User: The target is a phosphopantetheine-binding protein from Nitrosomonas sp.

Target sequence: GKVDRKALPEPDMDAQCADRYVAPRTETEKKIAAIWADVLKLDKVGIYDNFFQLGGHSLLVMQIVSRIQAKFQTKLAVRTVFEAATVEALSKAVDIAQWAEKNDQFEIYHTEMDYEDIAI

Starting nanobody, numbered sequentially: QVQLVESGGGLVQPGGRLRLSCAASGFTFPILSMQWYRQSPGTERELVAAIIIIQGWIDYGDSVKGRFTISRDNAKTTVYLEMNSLKPEDTATYYCSAMDDEGEYWGRGTQVTVSS

This is the structural model for those sequences.
């Protein structure tokens, strides 16, 4: 989007230049949007902006995966970035992955017999 | 084993044209994207063109928009780069890349030299 070229280096109202900018609302969205902005060299990223339409490509996908895995301490498949190519969609996928990892670890250590009960 | 084989590079005069090909084989996971990068001595590798297969998206580096066209063979895992109106600045090693669930794979590159 457009940035105030004569102003101080500070956040500005360039949201008017991005016709569908929606700011991150959850902590996961905020963190992922910040990672994308840094990797893509953008001032900000809205949660419905598409990574590849913002200029993302394969080398940047690898950086995204690496940073998200480190930040959230969870595994993230490369395919997930392609399938969930907005901050909003990727944030949901990361939240689900974290939840699934904790439940798998919990069921392994506490009880095998309650696995189906947890799914209900 | 994964292989990416580029072909079609060579020496061409300014204003000329070339068609690069990249055949991918040996992938056990679906290919998510295929792309062309280029690198001149002393520079960083730069994106030339990409097909994001799962998204149906095609993108080009700013310096080649309108001159280069990426496409792929729907029946084969082969991607092409049609290069028109070639300039001396396009002189570089061109690398094919493909990405799957395991990561990114690279070809050995093909040299394109644009010189009078």
């Amino acid at each position: 989007g457009k940035v105030d070229r004569k102003a101080l280096p500070e956040p500005d109202m360039d949201a008017q230049c991005a016709d569908r900018y929606v700011a991150p609302r959850t902590e996961t969205e905020k963190k992922i949007a910040a990672i994308w902005a840094d990797v893509l060299k953008l001032d900000k990223v809205g949660i419905y902006d598409n990574f590849f339409q913002l200029g993302g490509h394969s080398l940047l996908v690898m950086q995204i995966v690496s940073r998200i895995q480190a930040k959230f301490q969870t595994k993230l498949a490369v395919r997930t970035v392609f399938e969930a190519a907005t901050v909003e969609a990727l944030s949901k996928a990361v939240d689900i992955a974290q939840w699934a990892e904790k439940n798998d670890q919990f069921e392994i250590y506490h009880t095998e017999m309650d696995y189906e009960d947890i799914a209900i | 084993q994964v292989q990416l084989v580029e072909s079609g590079g060579g020496l061409v005069q300014p204003g000329g044209r070339l068609r690069l090909s990249c055949a991918a084989s040996g992938f056990t996971f679906p290919i998510l994207s295929m792309q062309w990068y280029r690198q001149s001595p002393g520079t960083e590798r730069e994106l030339v063109a990409a097909i994001i297969i799962i998204q149906g998206w095609i993108d080009y580096g700013d310096s080649v928009k309108g001159r280069f066209t990426i496409s792929r063979d729907n029946a084969k895992t082969t991607v092409y780069l049609e290069m028109n109106s070639l300039k001396p600045e396009d002189t570089a090693t061109y690398y094919c890349s493909a990405m799957d669930d395991e990561g990114e794979y690279w070809g050995r590159g093909t040299q394109v030299t644009v010189s009078s």

All structures and binding outcomes here are predicted rather than measured. What does M99Y/E104H do in the first round?

Reply: It is predicted to be very damaging. In the starting binder's CDR3, Met99 lies against the target's Ser58, Val61, Met62, Val78 and Phe82, and Glu104 hydrogen-bonds to that serine. The variant cannot be placed reliably. A rigid tyrosine may not fit where methionine does, but either substitution could be responsible.

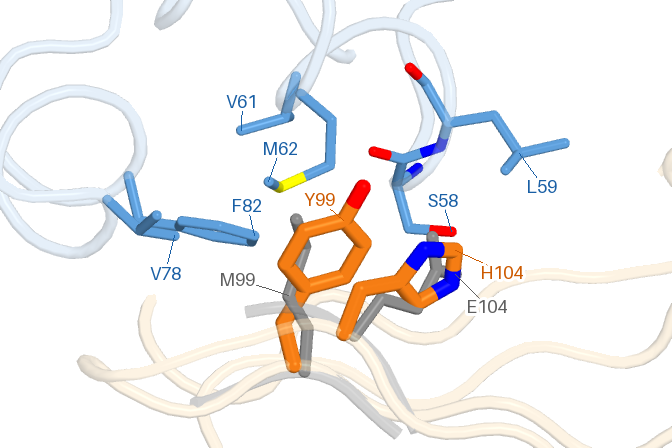
M99Y/E104H overlaid on the earlier pose, with old side chains gray, new ones orange, and target residues including Ser58, Met62 and Phe82 blue. Here and below, any dashes link polar atoms that lie close in one sampled model; the text follows the consensus of the predictions, so the two can differ.

User: What about Q35D/E104F?

Reply: It comes out far ahead in the prediction and becomes the current lead. Binder Asp35 keeps glutamine's hydrogen bond to target Ser58. Phe104 gives up glutamate's bond but covers the target's Ser58, Leu59 and Met62, a largely greasy patch that plausibly suits a ring better than a charge. Binder Ser33 and Gln55 also gain hydrogen bonds to target Ser58 and Asn50, respectively. Neither substitution can be credited alone.

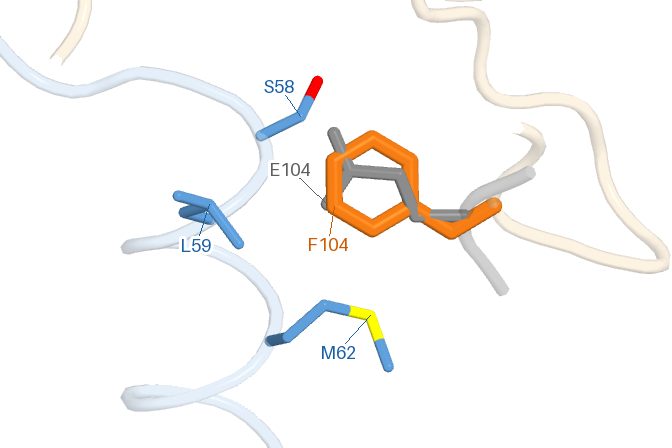
E104F beside target Ser58, Leu59 and Met62.

User: How does L32R/I54V fare on that background?

Reply: It is a much poorer predicted binder. In CDR1, Leu32 touches target Arg79 and Phe82; arginine keeps Phe82 and forms a salt bridge with target Glu83. In CDR2, the shorter Val54 loses isoleucine's hold on Phe82 and Glu83. The new charge pair apparently cannot repay the lost packing.

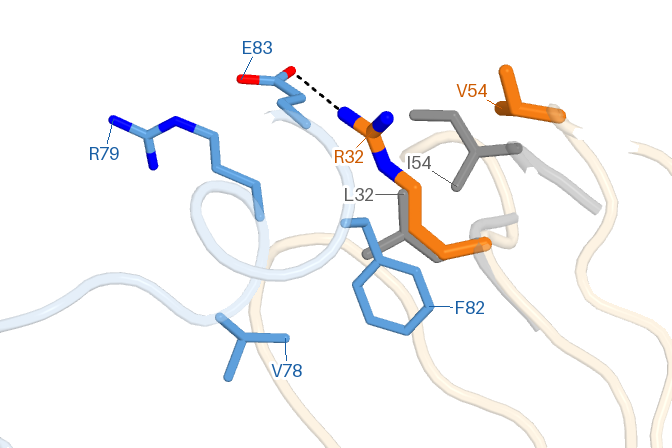
L32R/I54V with target Arg79, Phe82 and Glu83.

User: And D101Y/F104M?

Reply: The pair is predicted to be tolerated, with no real change, so the current lead stays. Binder Tyr101 rests against target Arg79 without aspartate's salt bridge. Met104 retains the target's Ser58 and Leu59 but misses Met62. Neither lost contact seems indispensable here, perhaps because both replacements still offer substantial packing surface.

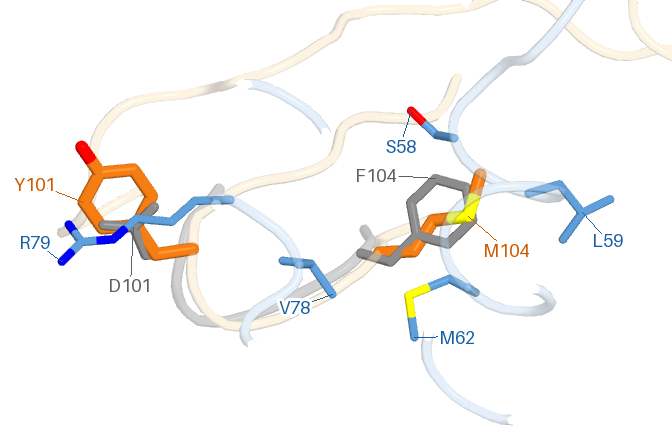
D101Y/F104M near target Ser58, Leu59, Met62 and Arg79.

User: What happens with L32V/D101G?

Reply: It is predicted to diminish binding. Binder Val32 reaches target Phe82 but no longer Arg79, while Gly101 trades the salt bridge and packing with that arginine for a hydrogen bond between backbones. Shrinking both side chains probably leaves Arg79 poorly supported.

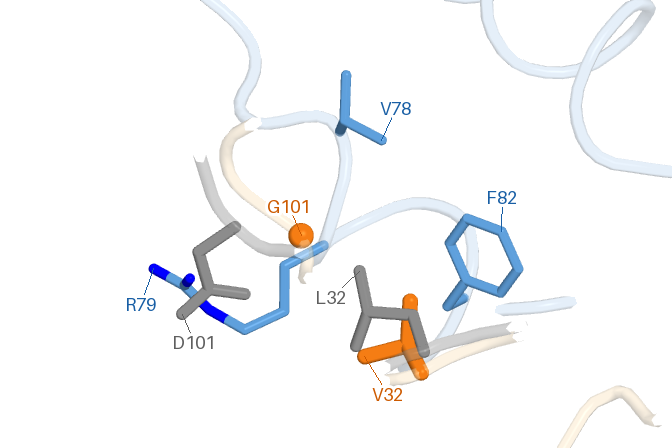
L32V/D101G with target Val78, Arg79 and Phe82.

User: What does D59G/D101E do?

Reply: It falls far behind in the prediction. Binder Asp59 only grazes target Phe52, Gly55 and Gly56, and glycine makes no lasting contact. Glu101 keeps the negative charge yet scarcely meets target Arg79, and binder Phe104 loses target Met62. The longer acid may be misaligned, or glycine may loosen CDR2.

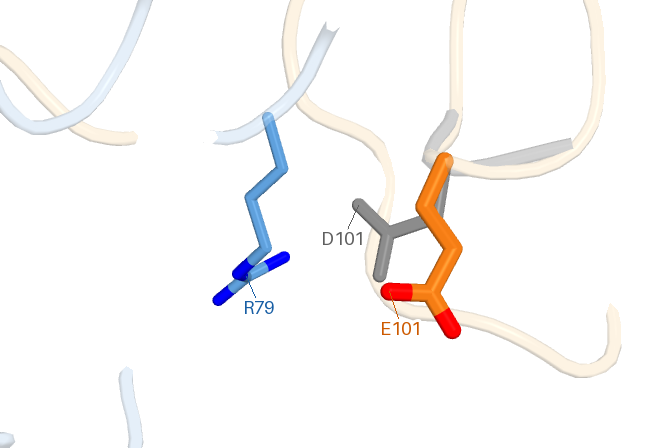
D101E beside target Arg79, with the old binder overlaid on the new pose.

User: How about D35T/D59F?

Reply: Predicted binding drops sharply. Binder Phe59 gains packing against target Phe52 and Gln53, but Thr35 loses aspartate's hydrogen bond to target Ser58. The binder's Tyr37 and Gln55 lose hydrogen bonds too, suggesting that added hydrophobic contact does not make up for a disturbed polar network.

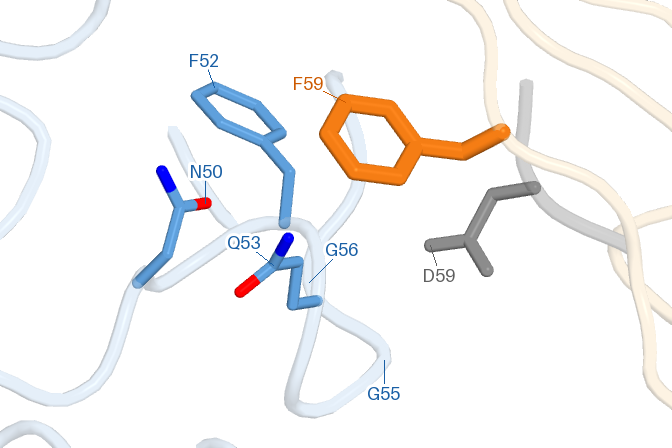
D59F among target Asn50, Phe52, Gln53, Gly55 and Gly56.

User: What comes of I52Y/W57S?

Reply: This is a poorer predicted binder. Binder Tyr52 meets target Phe52 and Phe82, just as isoleucine does. Ser57, however, gives up tryptophan's packing on target Phe52 and Gln53 and its hydrogen bond to the Phe52 backbone. Losing the broad indole is a plausible cost, though tyrosine may also crowd its neighbors.

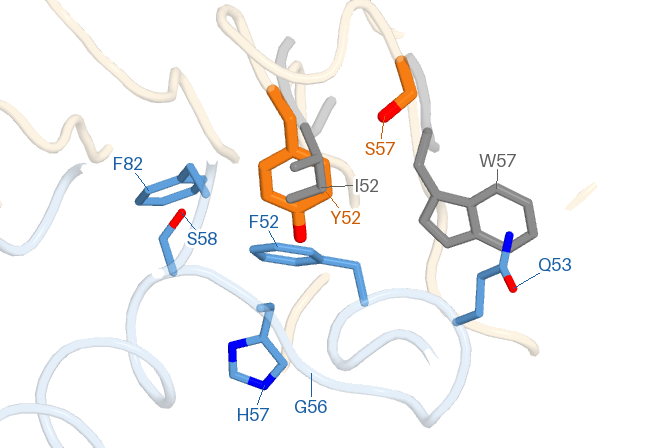
I52Y/W57S with target Phe52, Gln53 and Phe82.

User: And L32F/D59S?

Reply: It is predicted to be advantageous and becomes the current lead. Binder Phe32 keeps leucine's contacts with target Arg79 and Phe82 and extends to Val78. The small hydroxyl side chain of Ser59 hydrogen-bonds to the target's Phe52 backbone, where aspartate only brushes the surface. Either could help. Binder Asp101 stops packing against Arg79 but retains its salt bridge.

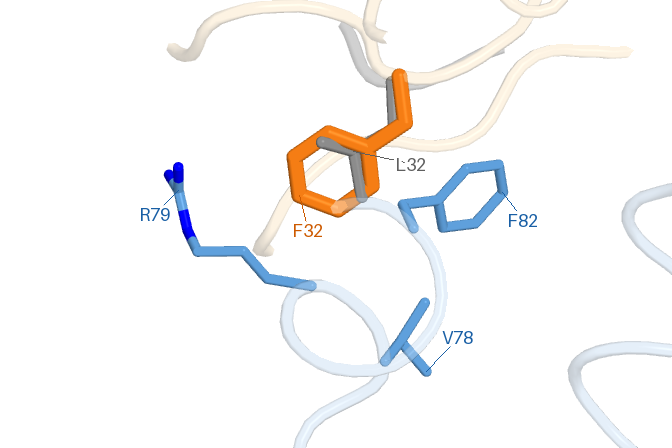
L32F beside target Val78, Arg79 and Phe82.

User: How does D101Y/F104H compare with that design?

Reply: It comes out far behind in the prediction. Binder Tyr101 again exchanges the salt bridge with target Arg79 for packing. His104 hydrogen-bonds to target Ser58 and touches Leu59, but loses Met62. Since tyrosine is tolerated alongside Met104, suspicion falls on the more polar histidine, although the background differs between these rounds.

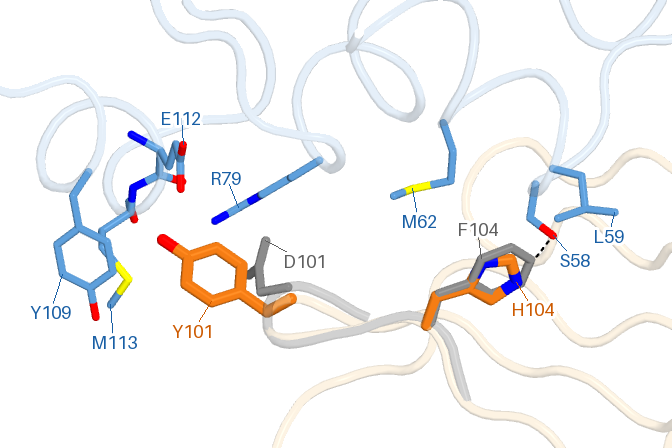
D101Y/F104H near target Ser58, Leu59, Met62 and Arg79, with the old binder overlaid on the new pose.

User: What about F32L/S59T?

Reply: Predicted binding is essentially unchanged, and the current lead keeps Phe32 and Ser59. Binder Leu32 loses target Val78, and Thr59 loses the bond to the target's Phe52 backbone, while Asp101 regains packing on target Arg79. That recovery may compensate, but the result cautions against treating either lost contact as essential.

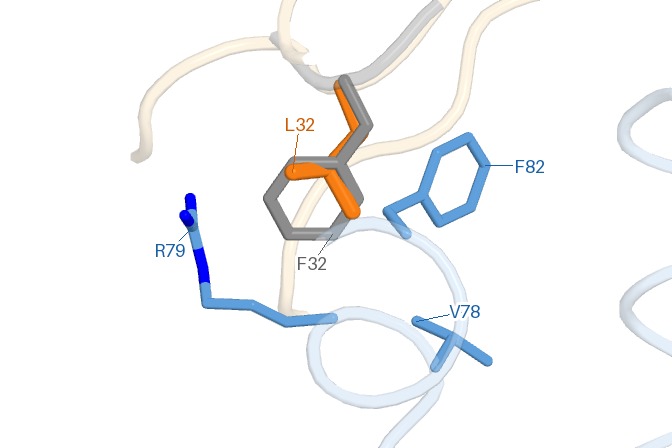
F32L with target Val78, Arg79 and Phe82.

User: What is the effect of F32W/F104G?

Reply: It is predicted to diminish binding greatly. Despite its size, binder Trp32 misses target Val78, keeping only Arg79 and Phe82. Gly104 has no side chain to cover the target's Ser58, Leu59 and Met62. Uncovering that patch is a likely cost, though tryptophan may contribute.

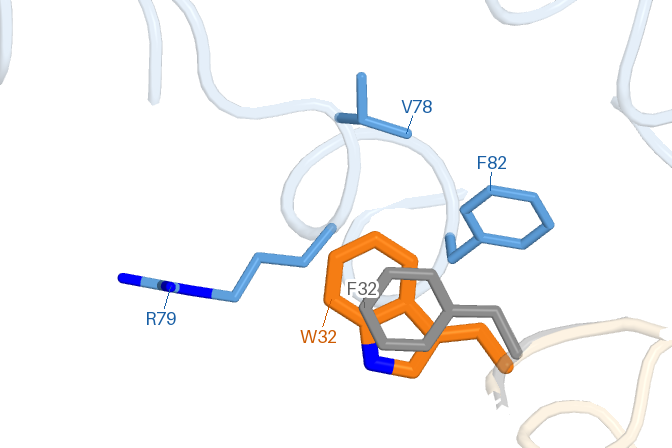
F32W against target Val78, Arg79 and Phe82.

User: And S33Y/D35N?

Reply: The predicted damage is severe. In the current lead, Ser33 and Asp35 both hydrogen-bond to target Ser58, and Ser33 also nestles against target Phe82. No dependable arrangement emerges for the variant, so the idea that tyrosine overfills serine's space remains an inference.

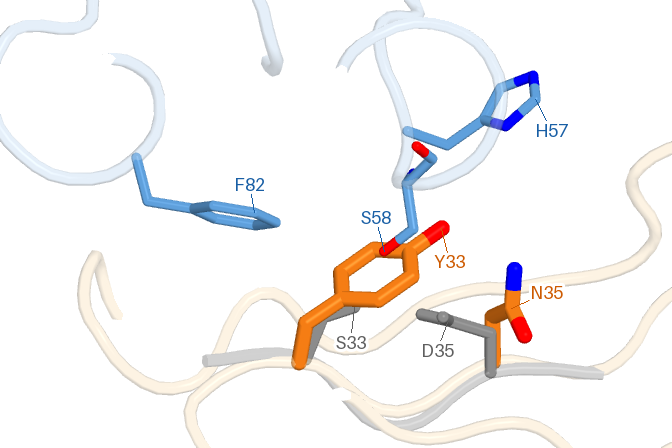
S33Y/D35N overlaid on the earlier pose, near target His57, Ser58 and Phe82.

User: How does W57Q/M99H do?

Reply: It comes out behind in the prediction. Binder Gln57 keeps target Gln53 but loses tryptophan's packing and backbone bond with target Phe52. His99 preserves methionine's contacts with the target's Ser58, Met62, Val78 and Phe82, even adding a hydrogen bond to the serine. The missing indole, or a polar ring in greasy surroundings, could explain the decline.

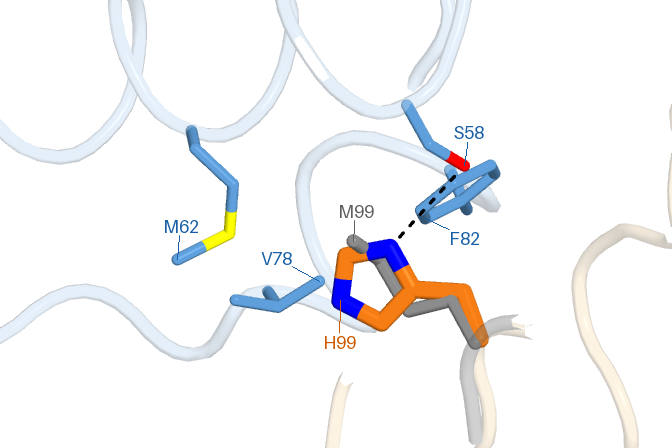
M99H among target Ser58, Met62, Val78 and Phe82.

User: What about W57Y/M99K at the same positions?

Reply: That gives a far poorer predicted binder. Binder Tyr57 touches target Asn50 and Gln53 but lets go of Phe52. Lys99 keeps the target's Val78 and Phe82 while losing Ser58 and Met62. Placing a charge in this hydrophobic region is probably costly, though its effect is not isolated.

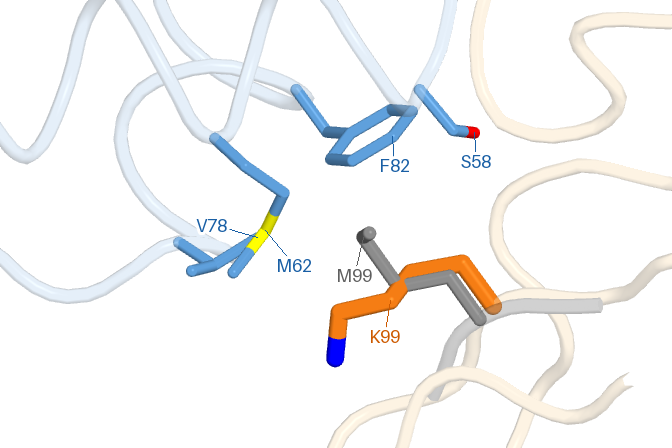
M99K with target Ser58, Met62, Val78 and Phe82.

User: What does S33R/D101G do?

Reply: It is predicted to be highly damaging, and the modelled complex is too uncertain to assign contacts. Arginine replaces the binder's small serine beside target Ser58 and Phe82, while glycine removes the acid that pairs with target Arg79. As with tyrosine, crowding at binder position 33 is a reasonable guess.

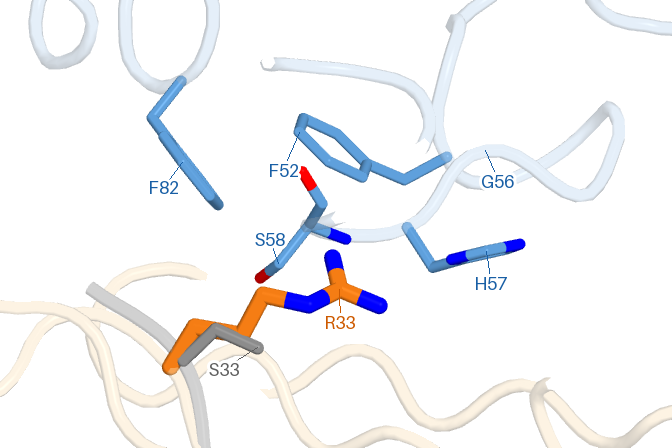
S33R overlaid on the earlier pose, near target Phe52, Ser58 and Phe82.

User: How about I54F/D101W?

Reply: The prediction puts it behind the current lead. Binder Phe54 meets the same target residues as isoleucine, Phe82 and Glu83. Trp101 leans on target Arg79 without a salt bridge, and binder Phe32 loses target Val78. Similar losses are tolerated in other rounds, so the contacts do not fully explain this result.

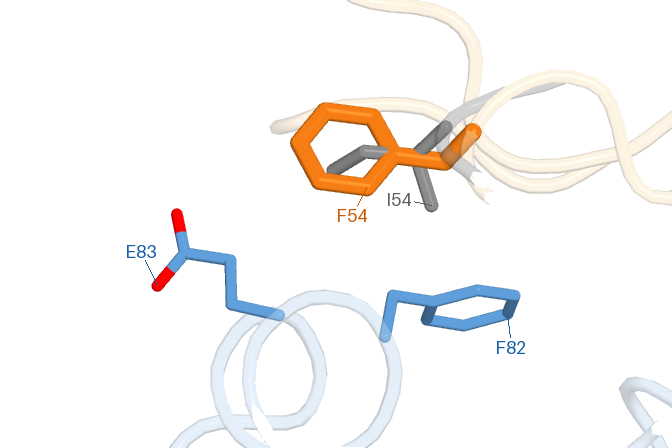
I54F beside target Phe82 and Glu83.

User: And D35N/F104L?

Reply: It is predicted to diminish binding. Binder Asn35 still hydrogen-bonds to target Ser58, and Leu104 keeps the target's Ser58 and Leu59 but not Met62. Methionine at this position also misses Met62 in a tolerated variant, so leucine's branched shape or the loss of Asp35's charge may matter more.

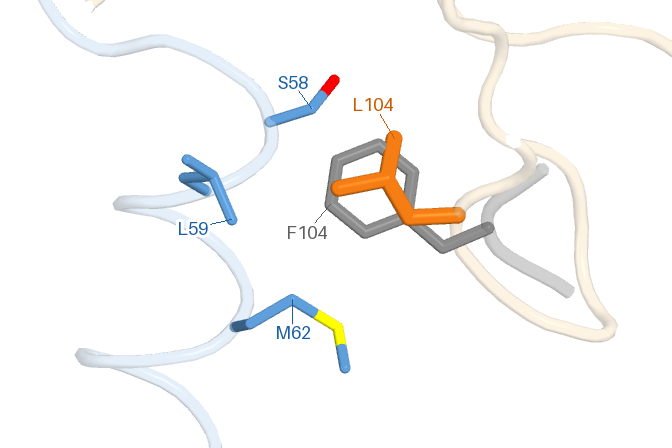
F104L with target Ser58, Leu59 and Met62.

User: Which design is best overall, and what does this target want from a binder?

Reply: The best carries L32F/Q35D/D59S/E104F. It is a far better predicted binder than the start, with a confidently modelled interface.

Final sequence: QVQLVESGGGLVQPGGRLRLSCAASGFTFPIFSMDWYRQSPGTERELVAAIIIIQGWISYGDSVKGRFTISRDNAKTTVYLEMNSLKPEDTATYYCSAMDDEGFYWGRGTQVTVSS

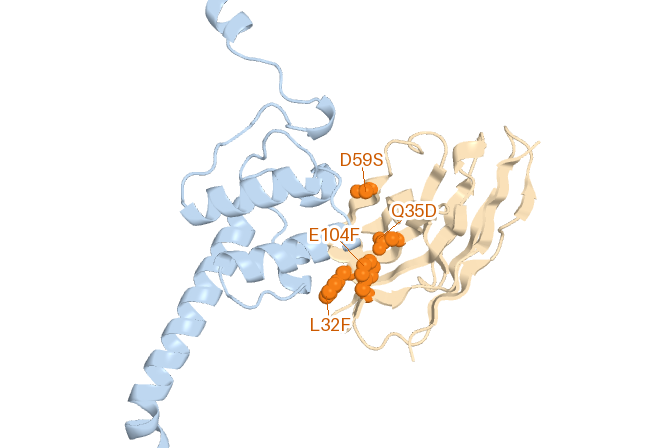
The final complex, with the target pale blue, the binder pale orange and side chains that differ from the start as orange spheres.

The predictions favor hydrophobic cover for the target's Leu59, Met62, Val78 and Phe82. The binder supplies it through flexible Met99, phenylalanine or perhaps methionine at 104, and phenylalanine or leucine at 32. Its Ile52 and Ile54 also flank target Phe82, while the broad ring of its Trp57 covers target Phe52 and Gln53. Framework residues Tyr37, Leu47 and Trp106, never varied here, together meet target His57 and Leu59.

They also favor compact polar side chains on the binder: Ser33 and Asp35 bonding to target Ser58, serine or threonine at 59, and Asp101 facing target Arg79, although tyrosine there is tolerated in one pairing.

They disfavor bulk at binder position 33, replacing Trp57, polar rings or lysine at 99, and glycine or histidine at 104. Because every round changes two residues together, each of these preferences is an inference from paired substitutions.